Researcher: The surface this antibody Fv covers is a short helix with neighbouring strands and loops, on the flagellar assembly factor FliW from Campylobacter concisus.

The target sequence is: MIFSVKSPILGFEHIKTMELIELDKFFVKLASKDDETSFTMINPFALRSYEFDIPSYYEELMDIKESSQLRIYNIIVVALPLEKSTVNFVAPIVCNMDNMTLSQVVLDVTKYPQYGQAEMIENFIQK

The starting binder is: VH: QVQLVQSGAEVKKPGASVKVSCKAFGYTFTNFSMHWVRQAPGQGLEWVGWIKADSGKTNYAQKFQGRVTMTRDTSISTAYMELSRLRSDDTAVYYCARDDEYFDFLLIWGQGTMVTVSS VL: DIQMTQSPSSVSASVGDRVTIACRASESILRLLNWYQQRPGKAPQLLIYAASNLDSGVPSRFSGSGSGTDFTLTINSLQPEDFATYYCQQTYTDPLTFGGGTKLEIK

The predicted pose of the binder on its target:
Amino acid sequence: MIFSVKSPILGFEHIKTMELIELDKFFVKLASKDDETSFTMINPFALRSYEFDIPSYYEELMDIKESSQLRIYNIIVVALPLEKSTVNFVAPIVCNMDNMTLSQVVLDVTKYPQYGQAEMIENFIQK
Amino acid sequence: QVQLVQSGAEVKKPGASVKVSCKAFGYTFTNFSMHWVRQAPGQGLEWVGWIKADSGKTNYAQKFQGRVTMTRDTSISTAYMELSRLRSDDTAVYYCARDDEYFDFLLIWGQGTMVTVSS
Amino acid sequence: DIQMTQSPSSVSASVGDRVTIACRASESILRLLNWYQQRPGKAPQLLIYAASNLDSGVPSRFSGSGSGTDFTLTINSLQPEDFATYYCQQTYTDPLTFGGGTKLEIK
């Protein structure tokens, strides 16, 4: 699935087009079509309760409406073993499946103090 | 409006086959997988399998391997489930349901097709 | 295959009661558990996805919790329309198995 980037991933502002590639039920790859950059991301809902309001700036950029079908993924820093990989819950990637646009949405950490920038996957695995 | 409409009830003898259809309305058929779930009278829900509408790739529950075939026709947005060598314990309501693809929940269900297998 | 065990298999309750339904997976499924409501003669309807997220239009008296192997559906202040059968379903791995169901009946 190919997306137009409306608000860039921080540090990668040159990337305008990305391909989402499903790896399995938990992990996806987000690959640049403009260079060889790629990110590994996770579906946060497998790990935790995860809610936030999307700021109006991003909603306008991506034409998000109440009926919009959205997917949310979080960039991870891969580690070995995989459970030690860290998830950035403060800067989700929001995909609008209706028009194939995406943005990295940067959350207000004072509004969401429960979300960390580098939380290990193992912190959410029980027994 | 997003909707799944299934073919009508079927009465079959043991050893026959049945093919149930599920026509999709109001969404891009090829963007989603279609699941099939059955429910025998007075019993719980049993997952039969899924088909990916774009590729035609399938995955079946082990119990149905070799007896079930799922297909689709993308030109008419229709999924099919065929169950062969029918037995009396295949008597059930057969539902199609669309996978969300992200949360893997089944939000949109067909109305169900009663398949009765009796001698 | 992951077995999903629901308890109780049936419960009798009155309008206004609080009811809790349990679902246990034979191995960890993280939070990948859905709850469905089925009224007699109708297709199932999604209530809760990913353990605790209410589907659009589901009343707030419904709530879900749990992760790993142990999950609960709670209905606060039962209403007449809540008398139905409830199913959990894991979506961690194929086959996507359902619990055996819990029938909620009027006392």

How do they meet?

Modeller: Every structure and binding effect here is computed rather than measured. Numbering is sequential along each chain, and residues without a heavy-chain or light-chain label belong to FliW. Heavy-chain Y102 lies against N43, F45, R71, I72 and Y73, while heavy-chain D104 forms a salt bridge with K25. The light chain covers F26 and the stretch from A46 to S49. Each variant is made from, and compared with, the baseline, meaning the best design so far.

Researcher: How does the variant with heavy-chain Y102→V and D104→E, both in CDR-H3, fare?

Modeller: It is predicted to fare far worse. The complex is too uncertain to read new contacts from. Valine removes a broad aromatic surface and glutamate lengthens the side chain paired with K25, so either could contribute.

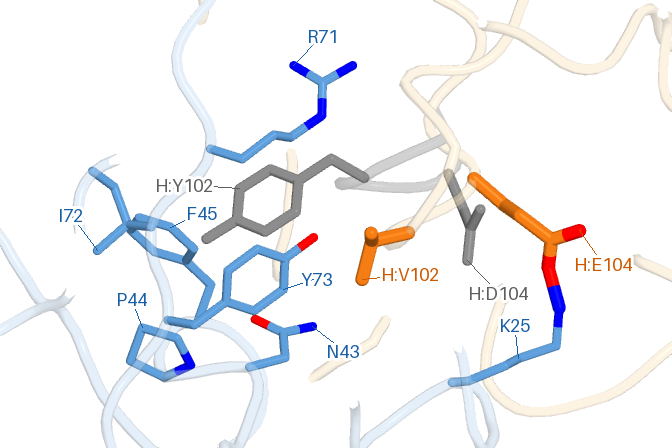
Heavy-chain Y102→V and D104→E near target K25, N43, F45 and Y73, with old side chains gray, new ones orange and target residues blue. Dashes in these pictures mark polar contacts in a single prediction; the text goes by what most predictions agree on, which may be fewer bonds.

Researcher: Following heavy-chain L107→D in CDR-H3 and light-chain T91→V in CDR-L3, how does binding compare?

Modeller: It is predicted to be better, and both replacements enter the baseline. Heavy-chain position 107 has no stable target contact either way, and light-chain position 91 keeps its backbone hydrogen bond to K25. Elsewhere, heavy-chain D100 gains a backbone hydrogen bond to R71, while heavy-chain E101 approaches the similarly charged E22. The loops may settle differently, but neither replacement can be credited alone.

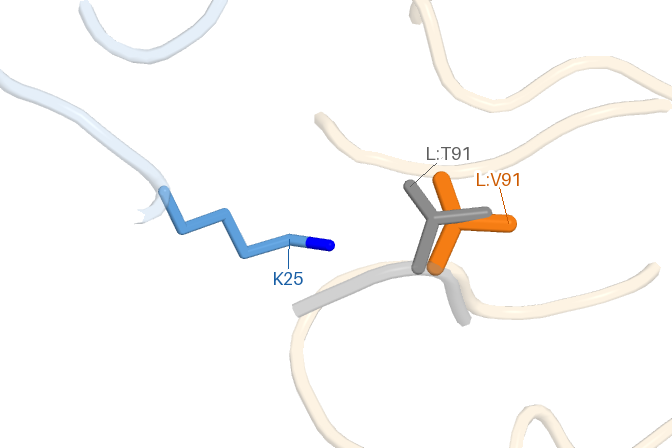
Light-chain T91→V beside target K25.

Researcher: Would heavy-chain D104→W with light-chain Y92→D, in CDR-L3, hurt binding?

Modeller: No real effect is predicted, so the baseline stays. Tryptophan trades the salt bridge for packing against K25 and N43. Aspartate gives up the tyrosine's contact with F26 and hydrogen-bonds to K25 through its backbone. Gains and losses may cancel.

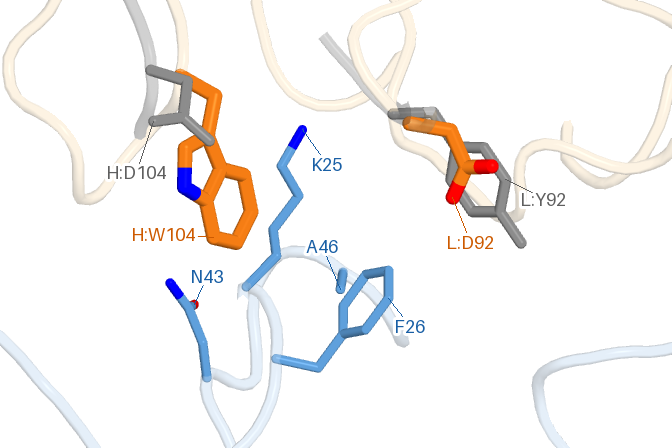
Heavy-chain D104→W and light-chain Y92→D with target K25, F26, N43 and A46.

Researcher: Consider heavy-chain F105→N, in CDR-H3, with light-chain Y92→F. Do they raise, lower or preserve binding?

Modeller: They preserve predicted binding, and neither is kept. Heavy-chain position 105 makes no lasting target contact before or after. Phenylalanine rests against F26 as tyrosine does, suggesting that this contact doesn't need the hydroxyl.

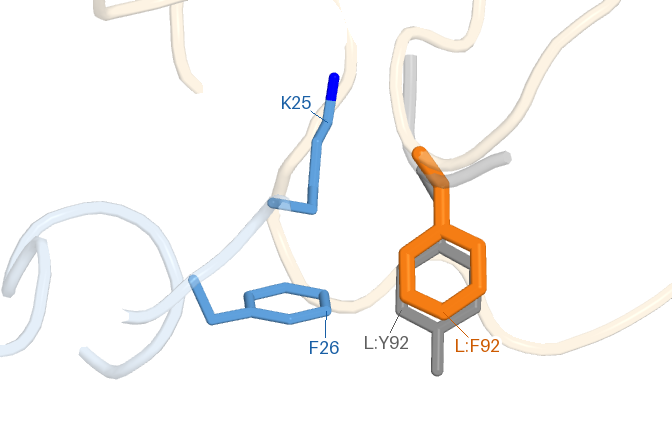
Light-chain Y92→F beside target K25 and F26.

Researcher: After heavy-chain Y102→V and light-chain Y92→F, does the binder attach better?

Modeller: No, it is expected to attach less well. Valine keeps the backbone hydrogen bond to N43 and still touches R71 and Y73, but loses F45 and I72. The salt bridge to K25 also goes. Since phenylalanine maintains the F26 contact, the likelier cause is valine being too short to span the helix and strand.

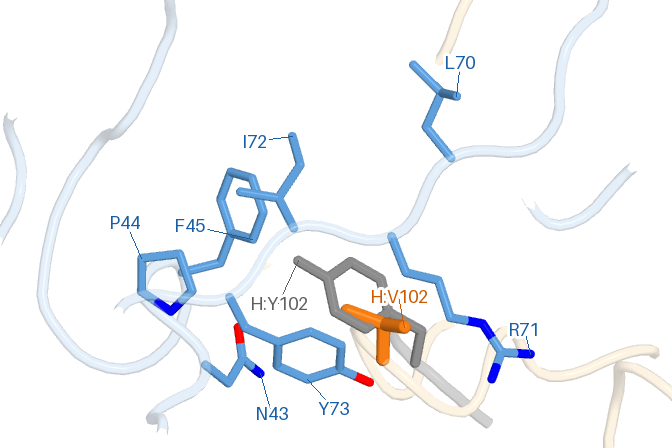
Heavy-chain Y102→V among target N43, F45, R71, I72 and Y73.

Researcher: How does heavy-chain D104→G fare alone?

Modeller: About equally in the predictions, leaving the baseline unchanged. Glycine loses the K25 salt bridge, while light-chain R31 gains hydrogen bonds with A46 and S49. The bridge seems dispensable in this setting, perhaps because other contacts compensate.

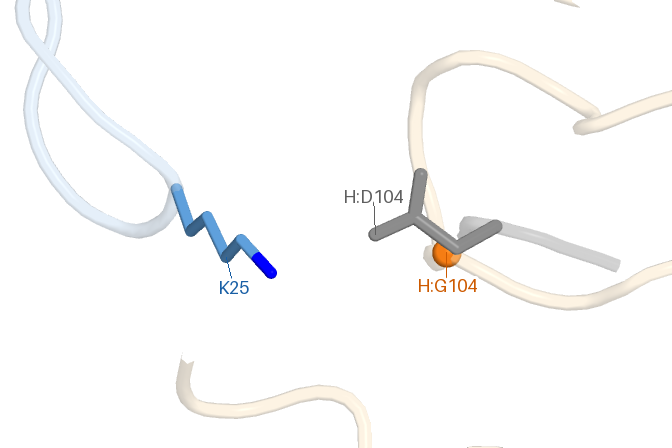
Heavy-chain D104→G beside target K25.

Researcher: Following light-chain R31→N, in CDR-L1, how does the binder compare?

Modeller: It is predicted to bind worse than the baseline. Arginine lies along R48 and S49, whereas asparagine touches A46 and hydrogen-bonds to the F45 backbone. The shorter side chain apparently cannot reach the loop beyond the helix, and its new contacts don't make up for that.

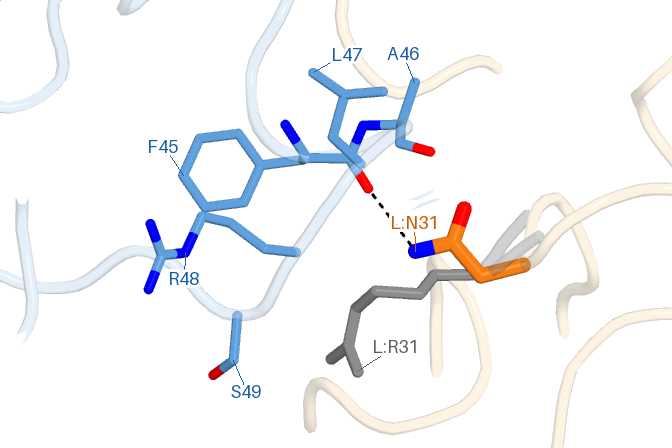
Light-chain R31→N along target F45 to S49.

Researcher: Would light-chain R31→Q and Y92→Q hurt?

Modeller: Yes, they are predicted to hurt greatly. The first glutamine still touches R48 and hydrogen-bonds to the backbone of R48 and S49. The second leaves F26 and makes a backbone hydrogen bond to K25. Light-chain L32 also loses F26, and the K25 salt bridge disappears. Losing the arginine while uncovering an aromatic patch may outweigh the added hydrogen bonds, though the effects can't be separated.

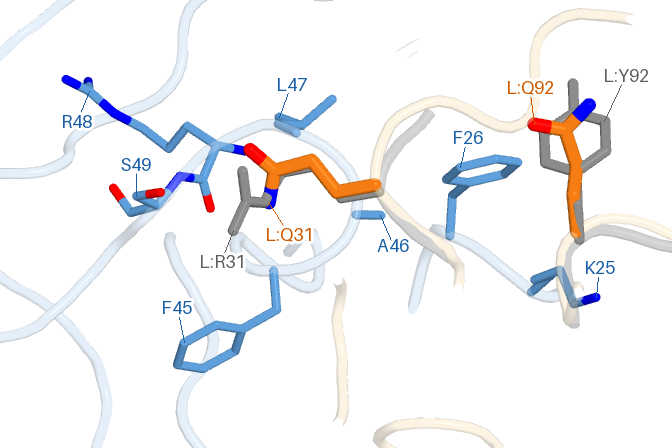
Light-chain R31→Q and Y92→Q with target K25, F26, R48 and S49.

Researcher: Consider light-chain V91→Q and Y92→L. Does binding rise, fall or hold?

Modeller: Computed binding holds, and so does the baseline. Glutamine retains the hydrogen bond to K25, which uses the binder's backbone and so needs no particular side chain. Leucine takes over the F26 contact, suggesting that a nonaromatic hydrophobic group can serve there.

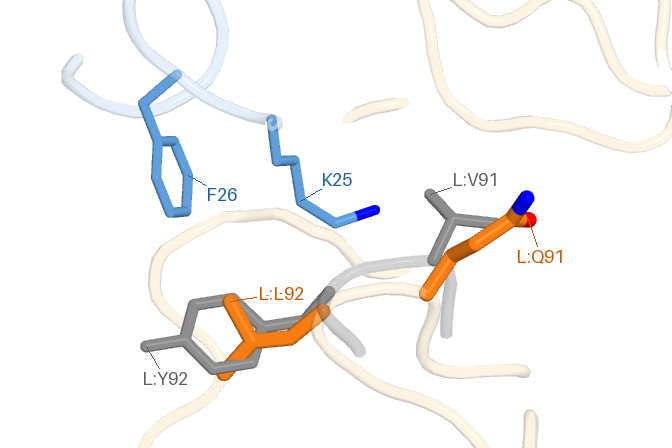
Light-chain V91→Q and Y92→L beside target K25 and F26.

Researcher: Does heavy-chain Y102→Q make the binder attach better?

Modeller: No, modelled attachment is weaker. Glutamine keeps the hydrogen bonds with N43 and I72 and most of tyrosine's neighbours, but no longer packs against N43. A flexible polar chain probably fills this partly aromatic site less well than a flat ring.

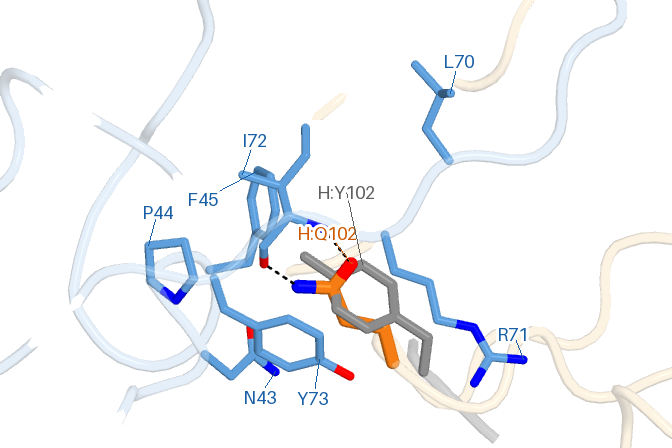
Heavy-chain Y102→Q among target N43, F45, R71, I72 and Y73.

Researcher: How does the variant with light-chain V91→P and Y92→F fare?

Modeller: It is predicted to fare about equally and isn't carried forward. Even proline keeps the backbone hydrogen bond to K25, and phenylalanine still meets F26. The K25 salt bridge is lost, possibly offset by light-chain R31 engaging A46 and L47.

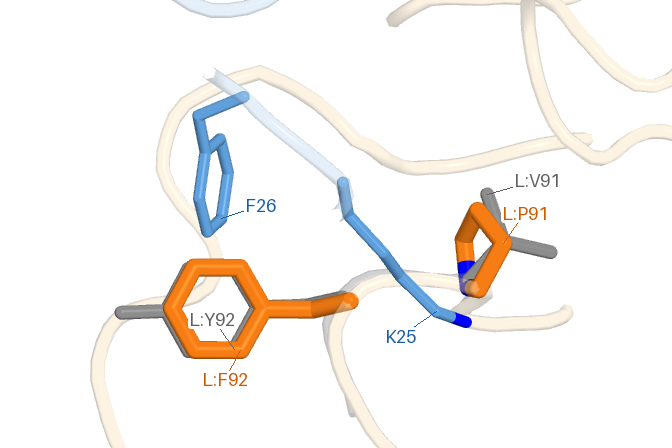
Light-chain V91→P and Y92→F beside target K25 and F26.

Researcher: Following heavy-chain S33→G in CDR-H1 and light-chain L96→R in CDR-L3, how does binding compare?

Modeller: It is computed to be better, and both join the baseline. Neither old residue has a stable target contact, nor does the glycine. The arginine sits near K25, where like charges would ordinarily repel. The contacts don't explain this gain.

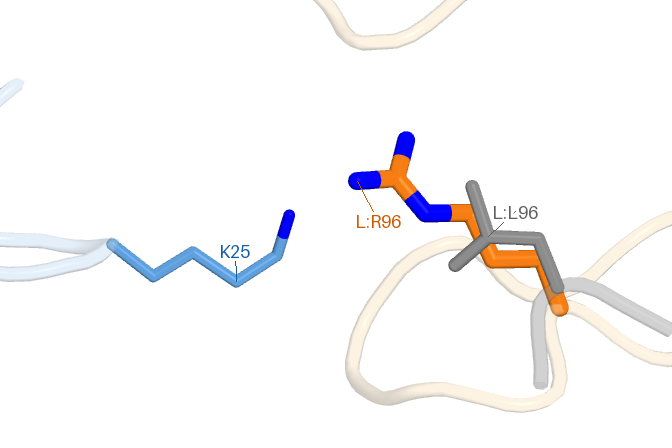
Light-chain L96→R near target K25.

Researcher: Would heavy-chain E101→D and D104→G, both in CDR-H3, hurt?

Modeller: Yes, they are predicted to hurt. Heavy-chain position 101 only grazes R71 with either acid. Glycine again loses the K25 salt bridge, although light-chain D94 forms one instead. That glycine is tolerated in the earlier baseline, so either the shorter acid is costly or heavy-chain D104 matters more with light-chain R96 near K25.

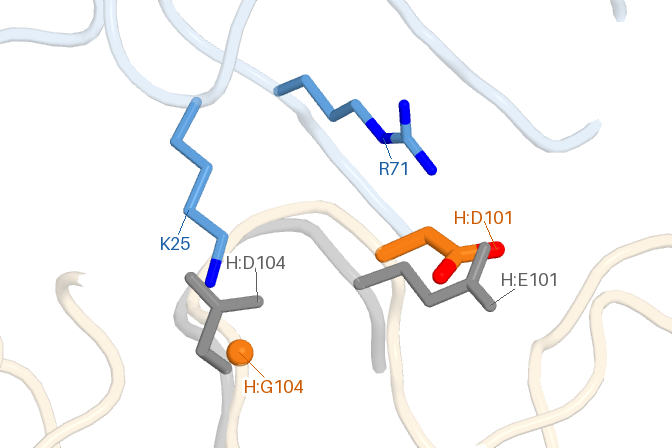
Heavy-chain E101→D and D104→G with target K25 and R71.

Researcher: Consider heavy-chain G33→S with light-chain Y92→F. Do they raise, lower or preserve binding?

Modeller: They lower predicted binding. Serine, like glycine, makes no persistent target contact, and phenylalanine keeps F26, but light-chain R31 loses A46. Since other variants tolerate this phenylalanine, serine is the likelier cause, perhaps through loop shape.

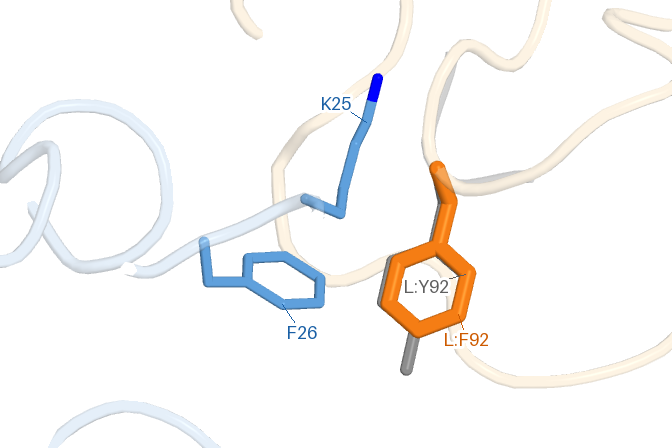
Light-chain Y92→F with target K25 and F26.

Researcher: After heavy-chain F103→L, in CDR-H3, and light-chain Y92→F, does it attach better?

Modeller: No, predicted attachment is about as before, and the baseline stands. Leucine keeps the contact with F45, and phenylalanine the one with F26. Hydrophobic cover seems sufficient at both positions.

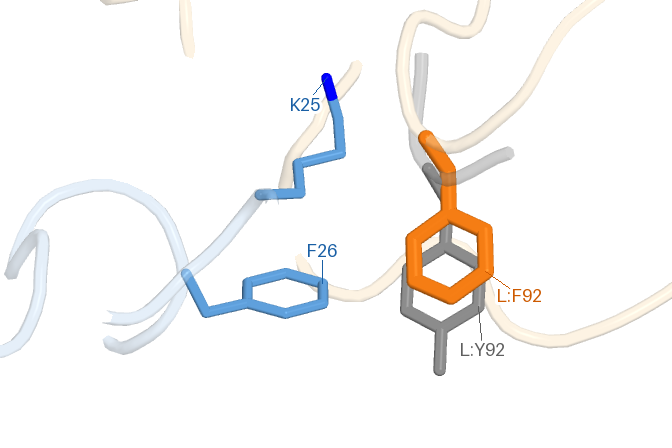
Light-chain Y92→F next to target K25 and F26.

Researcher: How does heavy-chain N31→R, in CDR-H1, fare?

Modeller: Slightly better in the predictions, so it is kept. Asparagine has no stable target contact in the baseline, whereas arginine reaches M97. Its long aliphatic stem may suit methionine's nonpolar side chain. Meanwhile, light-chain L30 loses contact with I125.

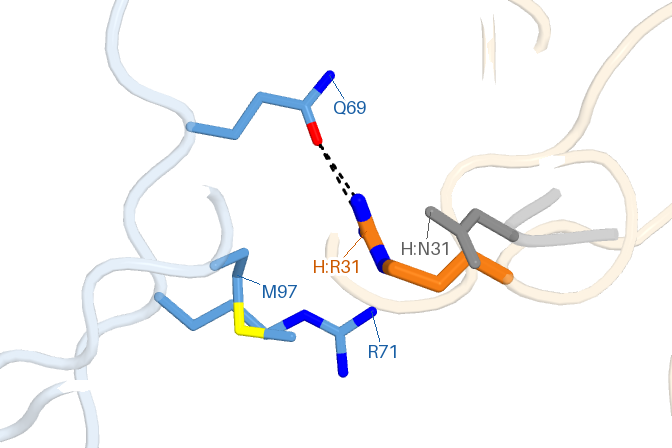
Heavy-chain N31→R with target Q69, R71 and M97.

Researcher: Which design comes out best overall?

Modeller: The one carrying heavy-chain N31→R, S33→G and L107→D with light-chain T91→V and L96→R. It is predicted to bind far better than the start, with moderate confidence in the modelled interface.

Its sequence is: VH: QVQLVQSGAEVKKPGASVKVSCKAFGYTFTRFGMHWVRQAPGQGLEWVGWIKADSGKTNYAQKFQGRVTMTRDTSISTAYMELSRLRSDDTAVYYCARDDEYFDFLDIWGQGTMVTVSS VL: DIQMTQSPSSVSASVGDRVTIACRASESILRLLNWYQQRPGKAPQLLIYAASNLDSGVPSRFSGSGSGTDFTLTINSLQPEDFATYYCQQVYTDPRTFGGGTKLEIK

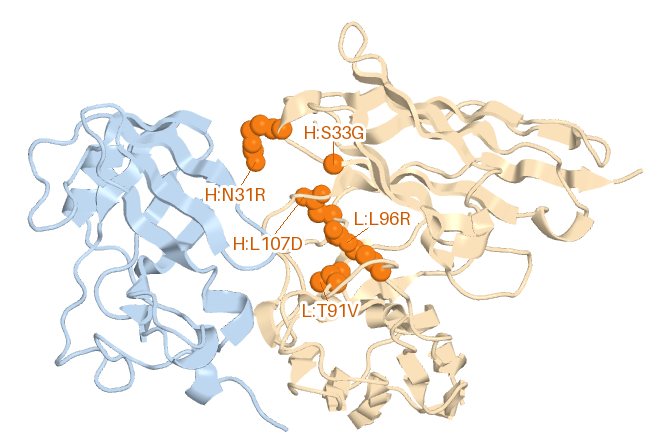
The whole final complex, with the target pale blue, the binder pale orange and side chains that differ from the start as orange spheres.

Researcher: What does this target want from a binder?

Modeller: The predictions favor tyrosine at heavy-chain 102, spanning F45 and the strand from R71 to Y73, and arginine at light-chain 31, reaching R48 and S49. They favor hydrophobic cover for F26 from light-chain L30, L32 and position 92, and for F45 from heavy-chain 103, with leucine tolerated at those last two positions. Arginine at heavy-chain 31 adds a little beside M97.

Light-chain 91 bonds through its backbone and accepts varied side chains. Valine there with heavy-chain D107 is favored as a pair, as is heavy-chain G33 with light-chain R96, although their direct contacts don't show why.

The predictions argue against valine or glutamine at heavy-chain 102, asparagine at light-chain 31, and glutamines at light-chain 31 and 92 together. With light-chain R96 present, they also favor leaving heavy-chain E101 and D104 in place. On this surface, extra hydrogen bonds appear an unreliable substitute for side chains that reach and cover the target.